Interviewer: The target is large ribosomal subunit protein uL23, with this sequence: MEARDILRKPIVTEKTMALLEDNKYSFLVDIKANKSEIKKAVEQIFKVKVEKVNTLIVKGKPKRVRNSVGRTSDVKKAIVKLREGDKIELFEGI

The starting antibody Fv, numbered sequentially along each chain, is: VH: QVQLPESGPRLVKPSETLSLTCSVSGESINKPGTIWTWIRQHPGKGLEWIGNIDSSGSTYYSPSLKTRLTISIDTSKNQFYLRLNSATAADTAVYYCARESLEIDEDLGAFDIDSVWGQGTTVTVSS VL: DIVMTQSPLSLPVTPGEPASISCRSSQSRLDSNRTYRLDWYLQKPGQSPQLLIYLIIFRSSGVPDRFSGSGSGTYFTLKISRVEAEDVGVYYCMQIFNNIWTFGQGTKVEIK

Structure prediction before any mutation:
């Protein structure tokens, strides 16, 4: 799996904005990606060193379609801690 | 749907001020996480950034144009403006206004950058 | 202050074949431990520019999977895995540094 296919979107919430102070960056990632693949992807793409990766699965939500109940897809979030001094400029220019 | 028509005089005489208006429809110009931008494109050439303004009135200008350039915003009219003093033939270009907005999914917090450009207006600086 | 240099400036392609465009930043102070915003735009014939890729790799909404970005430091690449006729136009990289936007000179992609 190529590095560019692993990272899907950056994640910005009140919680993840607080994590930026601790040099932690949050991403939506491919659900099949493991921590080692995520670490390599972030390091290769952003030219930073990753100290730690935490992942979690967010279960899909119930979705009502006519007389049945379906679910939205499960997604994987990753929290990536960078080596001190390394940064990714997510918001410059906005 | 956001639209950004540019308007203003299409012919400007040398030494006069080039003035353009970008009228924003489909959203408030005060939308947080949004930057309002002017870009131009000289005949047969690539894109050149002019400058931008946020909803608070903070501006950033291209260093090459800074001494002649004013970008301003009028929230009551939902418009932002370009003024380029002391026009020369080198200012002949297509002028675009553009908007970049940070869009955040409430559920997941996934963000995207949404970019919308006007159709462009040609300004000729000539006697 | 920054110059963004694209290569090639003209790129004739056959539909169905891959295409690759490079972009290099002249900023000598870009640290190896920091990534700066790098975006890609497409201007199709007769149209306004549209955002394709932001922050090196992320596709803007509605951009097909055949477009991908990569790179780091001062060297970046946009790839189209299989060019379609609708992909013709001029591609620009753009870097933001200290809130100053700098576009590359453009790469014209056209069907040969």
């Amino acid at each position: 799996m190529e590095a560019r296919d692993i990272l899907r979107k950056p994640i910005v919430t009140e919680k993840t904005m607080a994590l930026l102070e601790d040099n932690k960056y949050s991403f939506l990632v491919d659900i099949k990606a493991n921590k080692s693949e995520i670490k390599k992807a972030v390091e290769q793409i952003f030219k930073v060193k990753v100290e730690k990766v935490n992942t979690l699965i967010v279960k899909g939500k119930p979705k009502r379609v006519r007389n049945s109940v379906g679910r939205t897809s499960d997604v994987k979030k990753a929290i990536v801690k960078l080596r001190e001094g390394d940064k990714i400029e997510l918001f410059e220019g906005i | 749907q956001v639209q950004l028509p540019e308007s203003g005089p299409r012919l400007v005489k040398p030494s006069e001020t080039l003035s353009l208006t970008c009228s924003v429809s489909g959203e408030s110009i005060n939308k947080p996480g949004t930057i309002w931008t002017w870009i131009r494109q000289h005949p047969g050439k690539g894109l050149e950034w002019i400058g931008n303004i946020d909803s608070s009135g903070s501006t950033y200008y291209s260093p090459s144009l800074k001494t002649r350039l004013t970008i301003s915003i009028d929230t009551s009219k939902n418009q932002f403006y370009l003024r380029l003093n002391s026009a020369t033939a080198a200012d002949t270009a297509v002028y675009y206004c553009a908007r970049e907005s940070l869009e955040i999914d409430e559920d997941l917090g996934a963000f995207d950058i949404d970019s919308v450009w006007g159709q462009g207006t040609t300004v000729t600086v000539s006697s | 202050d920054i110059v963004m240099t694209q290569s090639p400036l003209s790129l004739p392609v056959t539909p169905g074949e891959p295409a690759s465009i490079s972009c290099r930043s002249s900023q000598s102070r870009l640290d190896s431990n920091r990534t700066y915003r790098l975006d890609w735009y497409l201007q199709k014939p007769g149209q306004s520019p549209q955002l394709l890729i932001y922050l090196i790799i992320f596709r803007s909404s509605g951009v097909p999977d055949r477009f991908s970005g990569s790179g780091s430091g001062t060297y970046f690449t946009l790839k189209i895995s299989r060019v379609e006729a609708e992909d013709v136009g001029v591609y620009y990289c753009m870097q933001i540094f200290n809130n100053i936007w700098t576009f590359g000179q453009g790469t014209k992609v056209e069907i040969k």

Designer: Every structure and outcome here is a computed prediction, and none is confirmed by experiment.

Interviewer: Do heavy-chain Leu102Ile and Gly109Ser, with light-chain Leu55Trp, make the binder stickier?

Designer: No, it's predicted to be less sticky, so the starting design remains the incumbent. Heavy-chain Ile102 adds contact with target Ile94, and Ser109 keeps the backbone bond to target Val12. Light-chain Trp55 gains a hydrogen bond to target Leu90, but Thr35 in CDR-L1 loses its backbone pairing with target Lys87 and Glu89. The bulky ring may displace that loop, though it isn't tested alone.

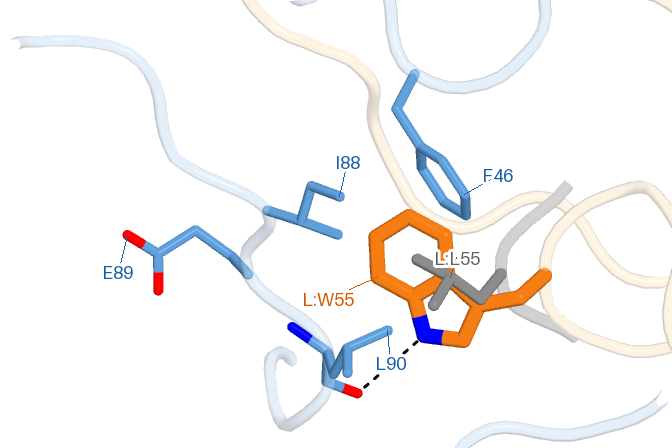
Light-chain Leu55Trp beside target Phe46, Ile88, Glu89 and Leu90, with the old side chain gray, the new one orange and the target blue. Dashes in these pictures mark polar contacts in a single prediction; only those that persist from model to model count as bonds in the text.

Interviewer: Does light-chain Asn99His weaken the interaction?

Designer: No, the predicted interaction is essentially unaffected, and the incumbent stays. This CDR-L3 residue bonds to target Glu92 through its backbone, which histidine supplies equally well.

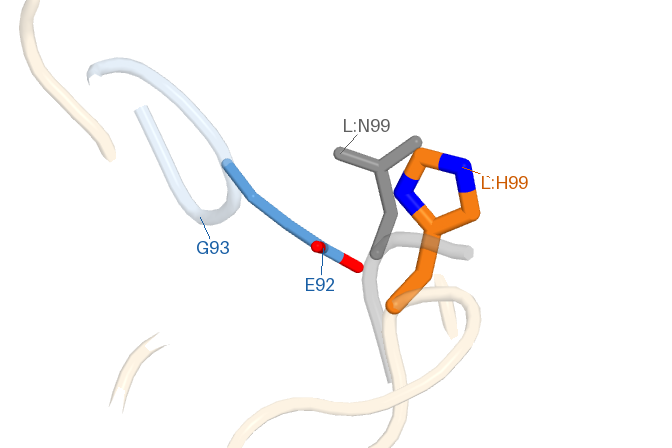
Light-chain Asn99His near target Glu92 and Gly93.

Interviewer: Is binding gained or reduced with light-chain Tyr36His?

Designer: Gained, in the prediction, and this becomes the incumbent. In CDR-L1, the tyrosine only grazes target Glu89 and Glu92, whereas histidine rests against Glu92 and hydrogen-bonds to it. The smaller ring probably places a donor better for that acidic residue, outweighing the loss of light-chain Asn99's bond to it.

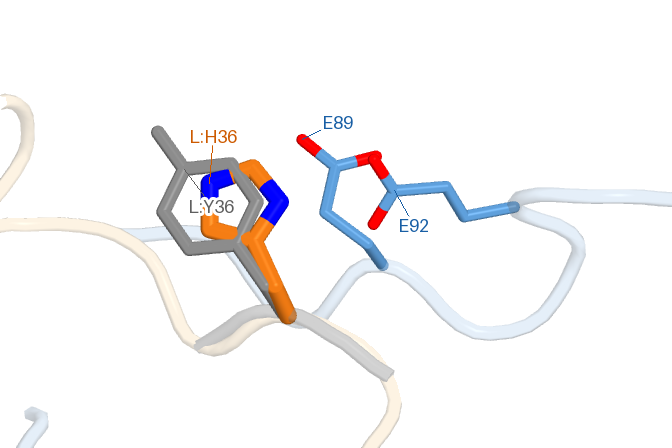
Light-chain Tyr36His near target Glu89 and Glu92.

Interviewer: Do heavy-chain Ile35Leu and Leu108Asn, with light-chain Asn33Gln, improve complementarity?

Designer: No, modelled binding is about unchanged, and they aren't kept. Heavy-chain position 35 stays marginal, and Asn108 gives up leucine's contact with target Val75. Light-chain Gln33 loses asparagine's bonds to the backbone of target Gly85 and Lys87. The contacts don't explain why those losses cost so little.

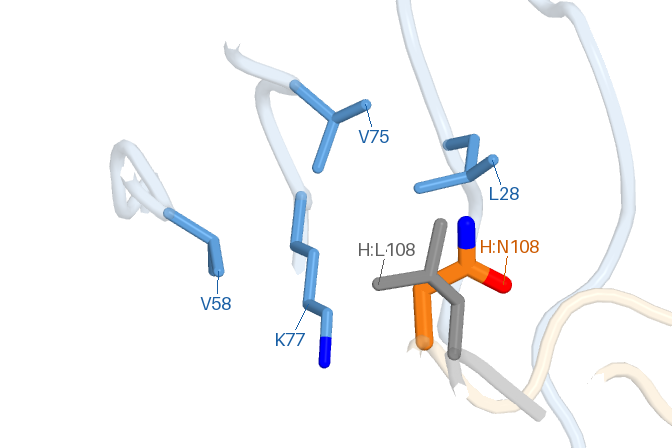
Heavy-chain Leu108Asn among target Leu28, Val58, Val75 and Lys77.

Interviewer: How would you classify binding with heavy-chain Ile35Thr and light-chain Arg37Tyr?

Designer: Sharply decreased, by prediction, so both are dropped. In the incumbent, heavy-chain Ile35 skims target Gly93, and light-chain Arg37 bonds to the backbone of target Glu92. The variant has no reliable placement on the target, so I can't say whether the polar threonine or the rigid aromatic ring is responsible.

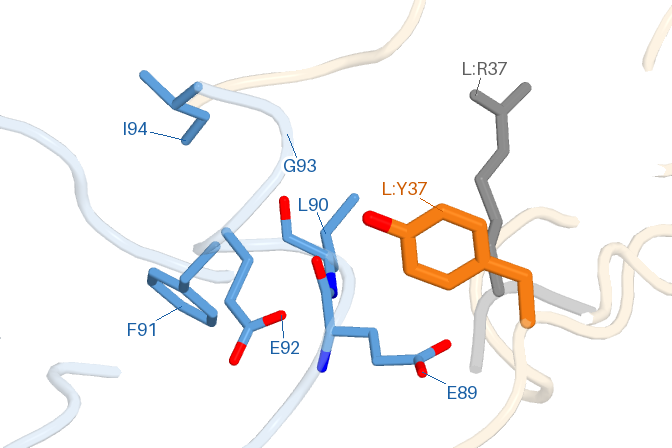
Light-chain Arg37Tyr beside the target stretch from Glu89 to Ile94.

Interviewer: Do heavy-chain Phe111Tyr and Asp112Phe, with light-chain His36Leu, make it stickier?

Designer: No, far less sticky in the model, and the incumbent holds. In CDR-H3, Tyr111 leaves target Pro10 and bonds to Val12 instead, while Phe112 cannot replace aspartate's salt bridge with target Lys9. Light-chain Leu36 has no side-chain donor for target Glu92 and loses contact. Any of these losses could matter.

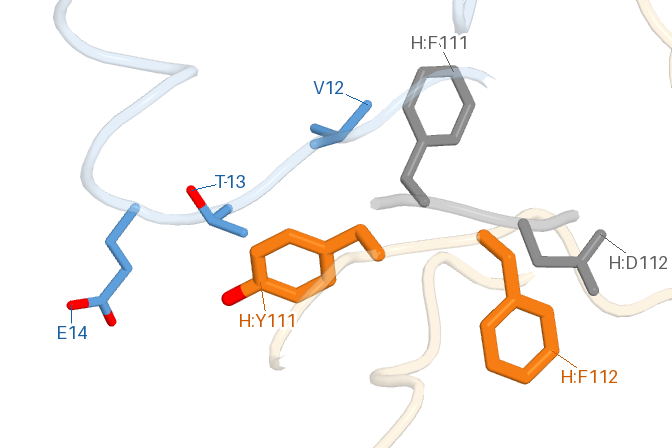
Heavy-chain Phe111Tyr and Asp112Phe near target Val12, Thr13 and Glu14, with the old binder laid onto the new pose.

Interviewer: Do light-chain Arg34Leu, Thr35Asp and Phe58Tyr weaken the interaction?

Designer: Yes, the predicted weakening is large, and they're discarded. No dependable pose emerges, so I can only reason from the old contacts. Leu34 removes a salt bridge to target Glu89, and Asp35 brings negative charge to a position paired with that same glutamate. Tyr58 adds a hydroxyl where phenylalanine nestles among target Leu7, Pro10 and Phe27.

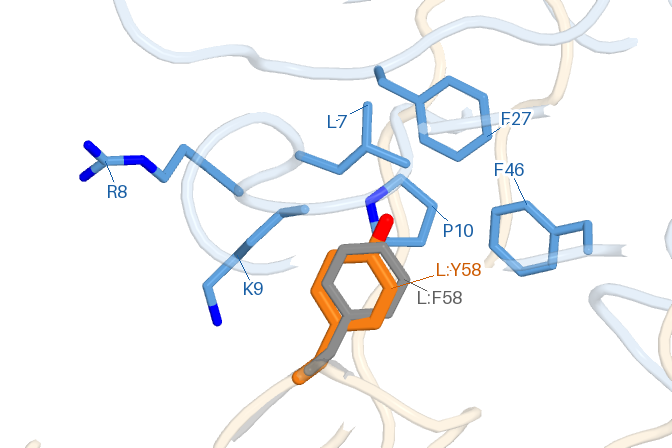
Light-chain Phe58Tyr near target Leu7 to Pro10, Phe27 and Phe46, with the variant laid onto the earlier design's pose.

Interviewer: Is binding gained or reduced with light-chain Phe58Met alone?

Designer: Predicted binding is reduced, so phenylalanine stays. At this CDR-L2 position, methionine still meets target Arg8, Lys9, Pro10 and Phe27, but no longer Leu7. A broad, flat ring probably fills the site better than a flexible chain.

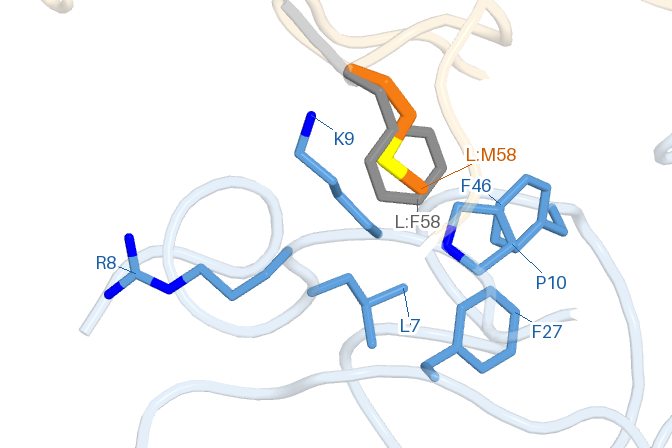
Light-chain Phe58Met near target Leu7 to Pro10, Phe27 and Phe46.

Interviewer: Do light-chain Ile96Gln and Asn98His improve complementarity?

Designer: No, computed binding is much the same, and neither is adopted. Gln96 loosens isoleucine's contact with target Glu92 and Gly93, while His98 keeps the backbone bond to Glu92. Light-chain Asn99 regains its bond to that residue as Arg37 loses its own, so the rearrangements may cancel.

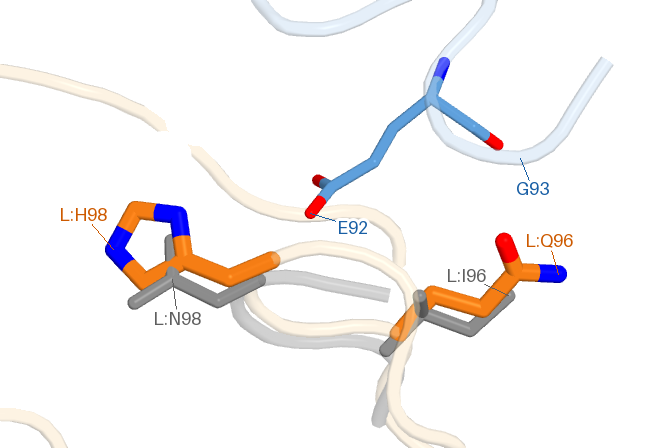
Light-chain Ile96Gln and Asn98His beside target Glu92 and Gly93.

Interviewer: How would you classify binding with heavy-chain Ile104Val and Leu108Thr?

Designer: Increased, as modelled, and both join the incumbent. Val104 still lies against target Val12. Thr108 keeps the contact with target Val75 and adds a bond from its backbone to target Lys77. Nearby, heavy-chain Phe111 reaches target Ile11 and Asp112 settles against target Lys9. Smaller side chains may let CDR-H3 sit closer, though neither change can take sole credit.

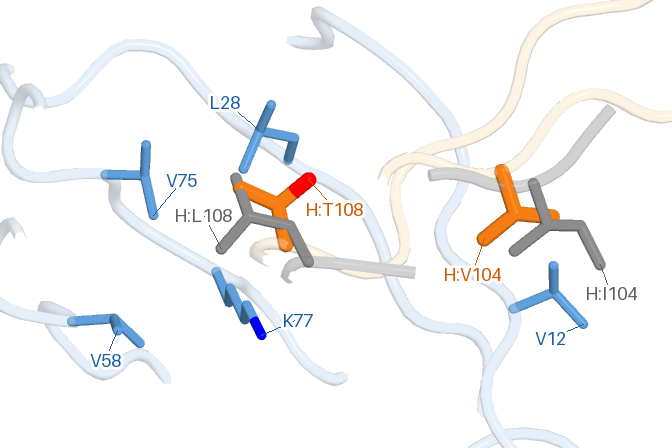
Heavy-chain Leu108Thr and Ile104Val with target Val12, Leu28, Val58, Val75 and Lys77.

Interviewer: Do heavy-chain Phe111Leu and light-chain Ile56Pro and Phe58Leu make it stickier?

Designer: No, it's expected to be much less sticky, and the incumbent stands. Heavy-chain Leu111 loses target Ile11. On the light chain, Pro56 leaves target Phe46, and Leu58 reaches neither target Leu7 nor Phe27. Hydrophobic contact thins on both chains, and position 58 echoes the methionine result.

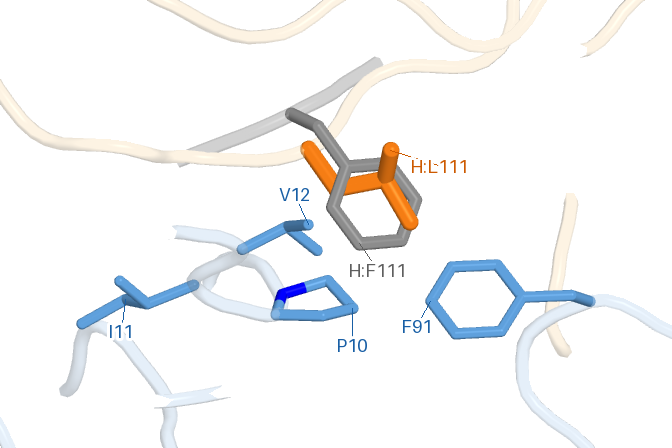
Heavy-chain Phe111Leu among target Pro10, Ile11, Val12 and Phe91.

Interviewer: Does heavy-chain Leu102Ile by itself weaken the interaction?

Designer: Yes, the model has it weaker, so leucine stays. Isoleucine actually presses on target Phe91 and Ile94, where the incumbent's leucine only brushes Val12 and Ile94. But heavy-chain Phe111 loses target Ile11, and Asp112 sits less snugly on target Lys9. Branching next to the backbone may unsettle CDR-H3, which could also have contributed in the first round.

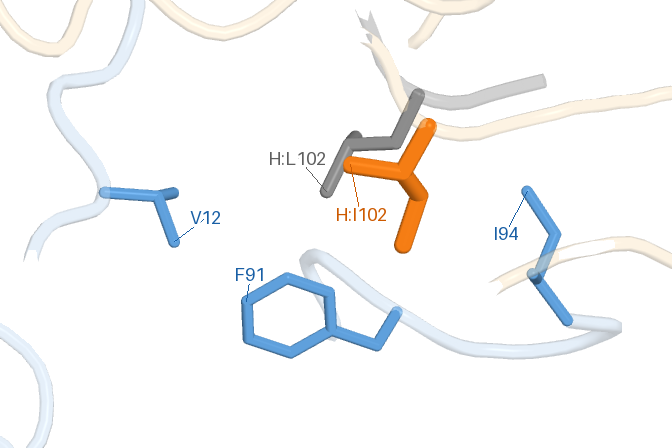
Heavy-chain Leu102Ile near target Val12, Phe91 and Ile94.

Interviewer: Is binding gained or reduced with heavy-chain Thr108Val and light-chain Ile96Leu?

Designer: Reduced, according to the prediction, and neither is kept. Heavy-chain Val108 retains the backbone bond to target Lys77 but loses Val75. Light-chain Leu96 keeps isoleucine's contacts, while light-chain Ile56 slips off target Phe46. Threonine's hydroxyl may suit a spot beside a lysine, but the paired change leaves that uncertain.

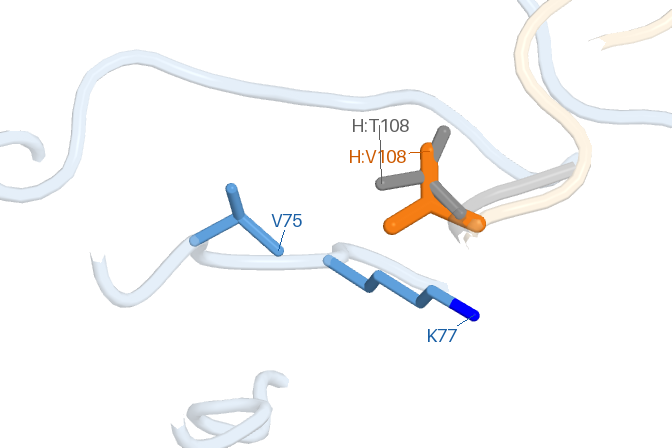
Heavy-chain Thr108Val beside target Val75 and Lys77.

Interviewer: Does light-chain Asn99Gln improve complementarity?

Designer: No, predicted binding hardly moves, and the incumbent remains. Either amide only skirts target Glu92 and Gly93, so the extra length seems to find nothing useful.

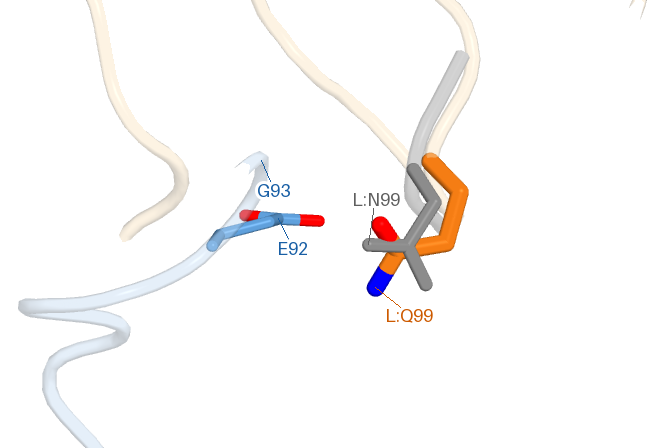
Light-chain Asn99Gln near target Glu92 and Gly93.

Interviewer: How would you classify binding with heavy-chain Ile113Tyr and light-chain Asn33Val?

Designer: Greatly decreased, in the computation, and both are rejected. The binder shifts on the target. Heavy-chain Tyr113 loses isoleucine's hold on target Ile94, and light-chain Val33 loses the bonds to target Gly85 and Lys87. Glutamine at 33 lost those too with little effect, so I suspect the larger tyrosine or valine's branched shape.

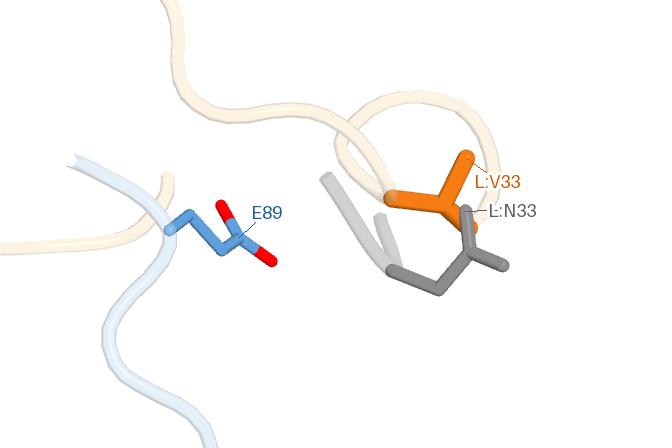
Light-chain Asn33Val near target Glu89, with the old binder laid onto the new pose.

Interviewer: Do light-chain Asn98Ser and Asn99Asp make it stickier?

Designer: No, less sticky by prediction, so the asparagines stay. Ser98 keeps the backbone bond to target Glu92, and Asp99 remains peripheral, so the contacts don't account for it. Charge repulsion between Asp99 and Glu92 is plausible, since histidine and glutamine are tolerated there.

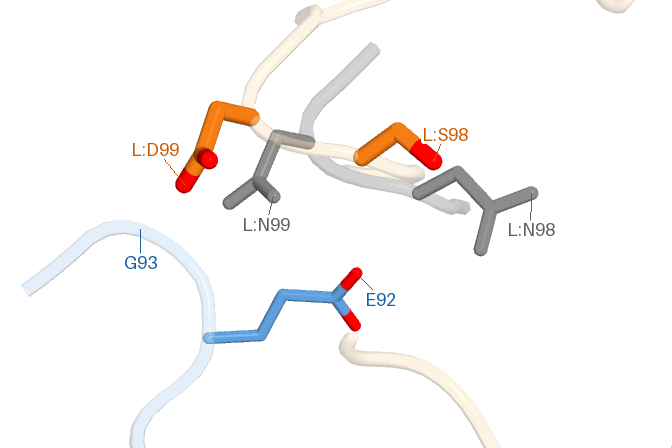
Light-chain Asn99Asp and Asn98Ser beside target Glu92 and Gly93.

Interviewer: Do heavy-chain Ile35Val and light-chain Arg37Pro and Phe97Val weaken the interaction?

Designer: No, the predicted interaction tightens, and this becomes the incumbent. Heavy-chain Val35 now contacts target Ile94. Light-chain Pro37 trades arginine's hydrogen bond for a close fit against target Glu89 and Glu92, while Val97 stays marginal. Light-chain Asn99 also gains a bond to the backbone of target Gly93. Less bulk may make room for the target's tail, and proline may steady CDR-L1, but their shares can't be separated.

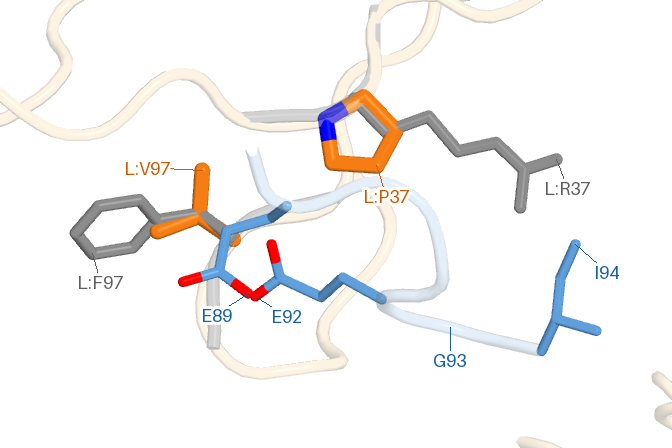
Light-chain Arg37Pro and Phe97Val with target Glu89, Glu92, Gly93 and Ile94.

Interviewer: Which design is best overall?

Designer: That one, with a confidently modelled interface and far better predicted binding than the start. It carries heavy-chain Ile35Val, Ile104Val and Leu108Thr, and light-chain Tyr36His, Arg37Pro and Phe97Val.

Its sequence is: VH: QVQLPESGPRLVKPSETLSLTCSVSGESINKPGTVWTWIRQHPGKGLEWIGNIDSSGSTYYSPSLKTRLTISIDTSKNQFYLRLNSATAADTAVYYCARESLEVDEDTGAFDIDSVWGQGTTVTVSS VL: DIVMTQSPLSLPVTPGEPASISCRSSQSRLDSNRTHPLDWYLQKPGQSPQLLIYLIIFRSSGVPDRFSGSGSGTYFTLKISRVEAEDVGVYYCMQIVNNIWTFGQGTKVEIK

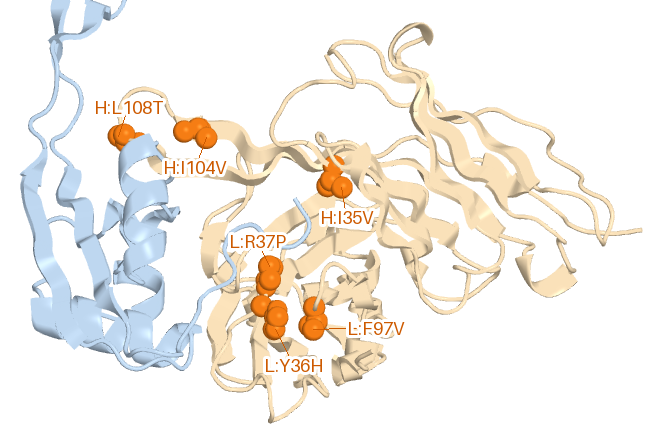
The whole final complex, with the target pale blue, the binder pale orange and side chains that differ from the start as orange spheres.

Interviewer: What does this target want from a binder?

Designer: The predictions favor backbone pairing supported by well-fitted side chains. CDR-H3 pairs with target Pro10 and Val12, with phenylalanine at heavy-chain 111 and aspartates at 107 and 112 meeting target Lys61 and Lys9. Heavy-chain leucine at 102 and compact residues at 104 and 108 suit that loop, while valine at 35 and isoleucine at 113 cover target Ile94.

On the light chain, Asn33 and Thr35 pair with the target's backbone around Lys87. Arg34 offers target Glu89 a positive charge, His36 offers Glu92 a hydrogen bond, and compact Pro37 fits against both. Phe58 supplies a ring for the patch around target Leu7 and Phe27, with Ile56 covering Phe46.

The predictions disfavor methionine at light-chain 58 and isoleucine at heavy-chain 102. Less certainly, because the changes come in groups, they argue against acids near target Glu89 and Glu92, and against larger aromatics at light-chain 37 and 55 or heavy-chain 113.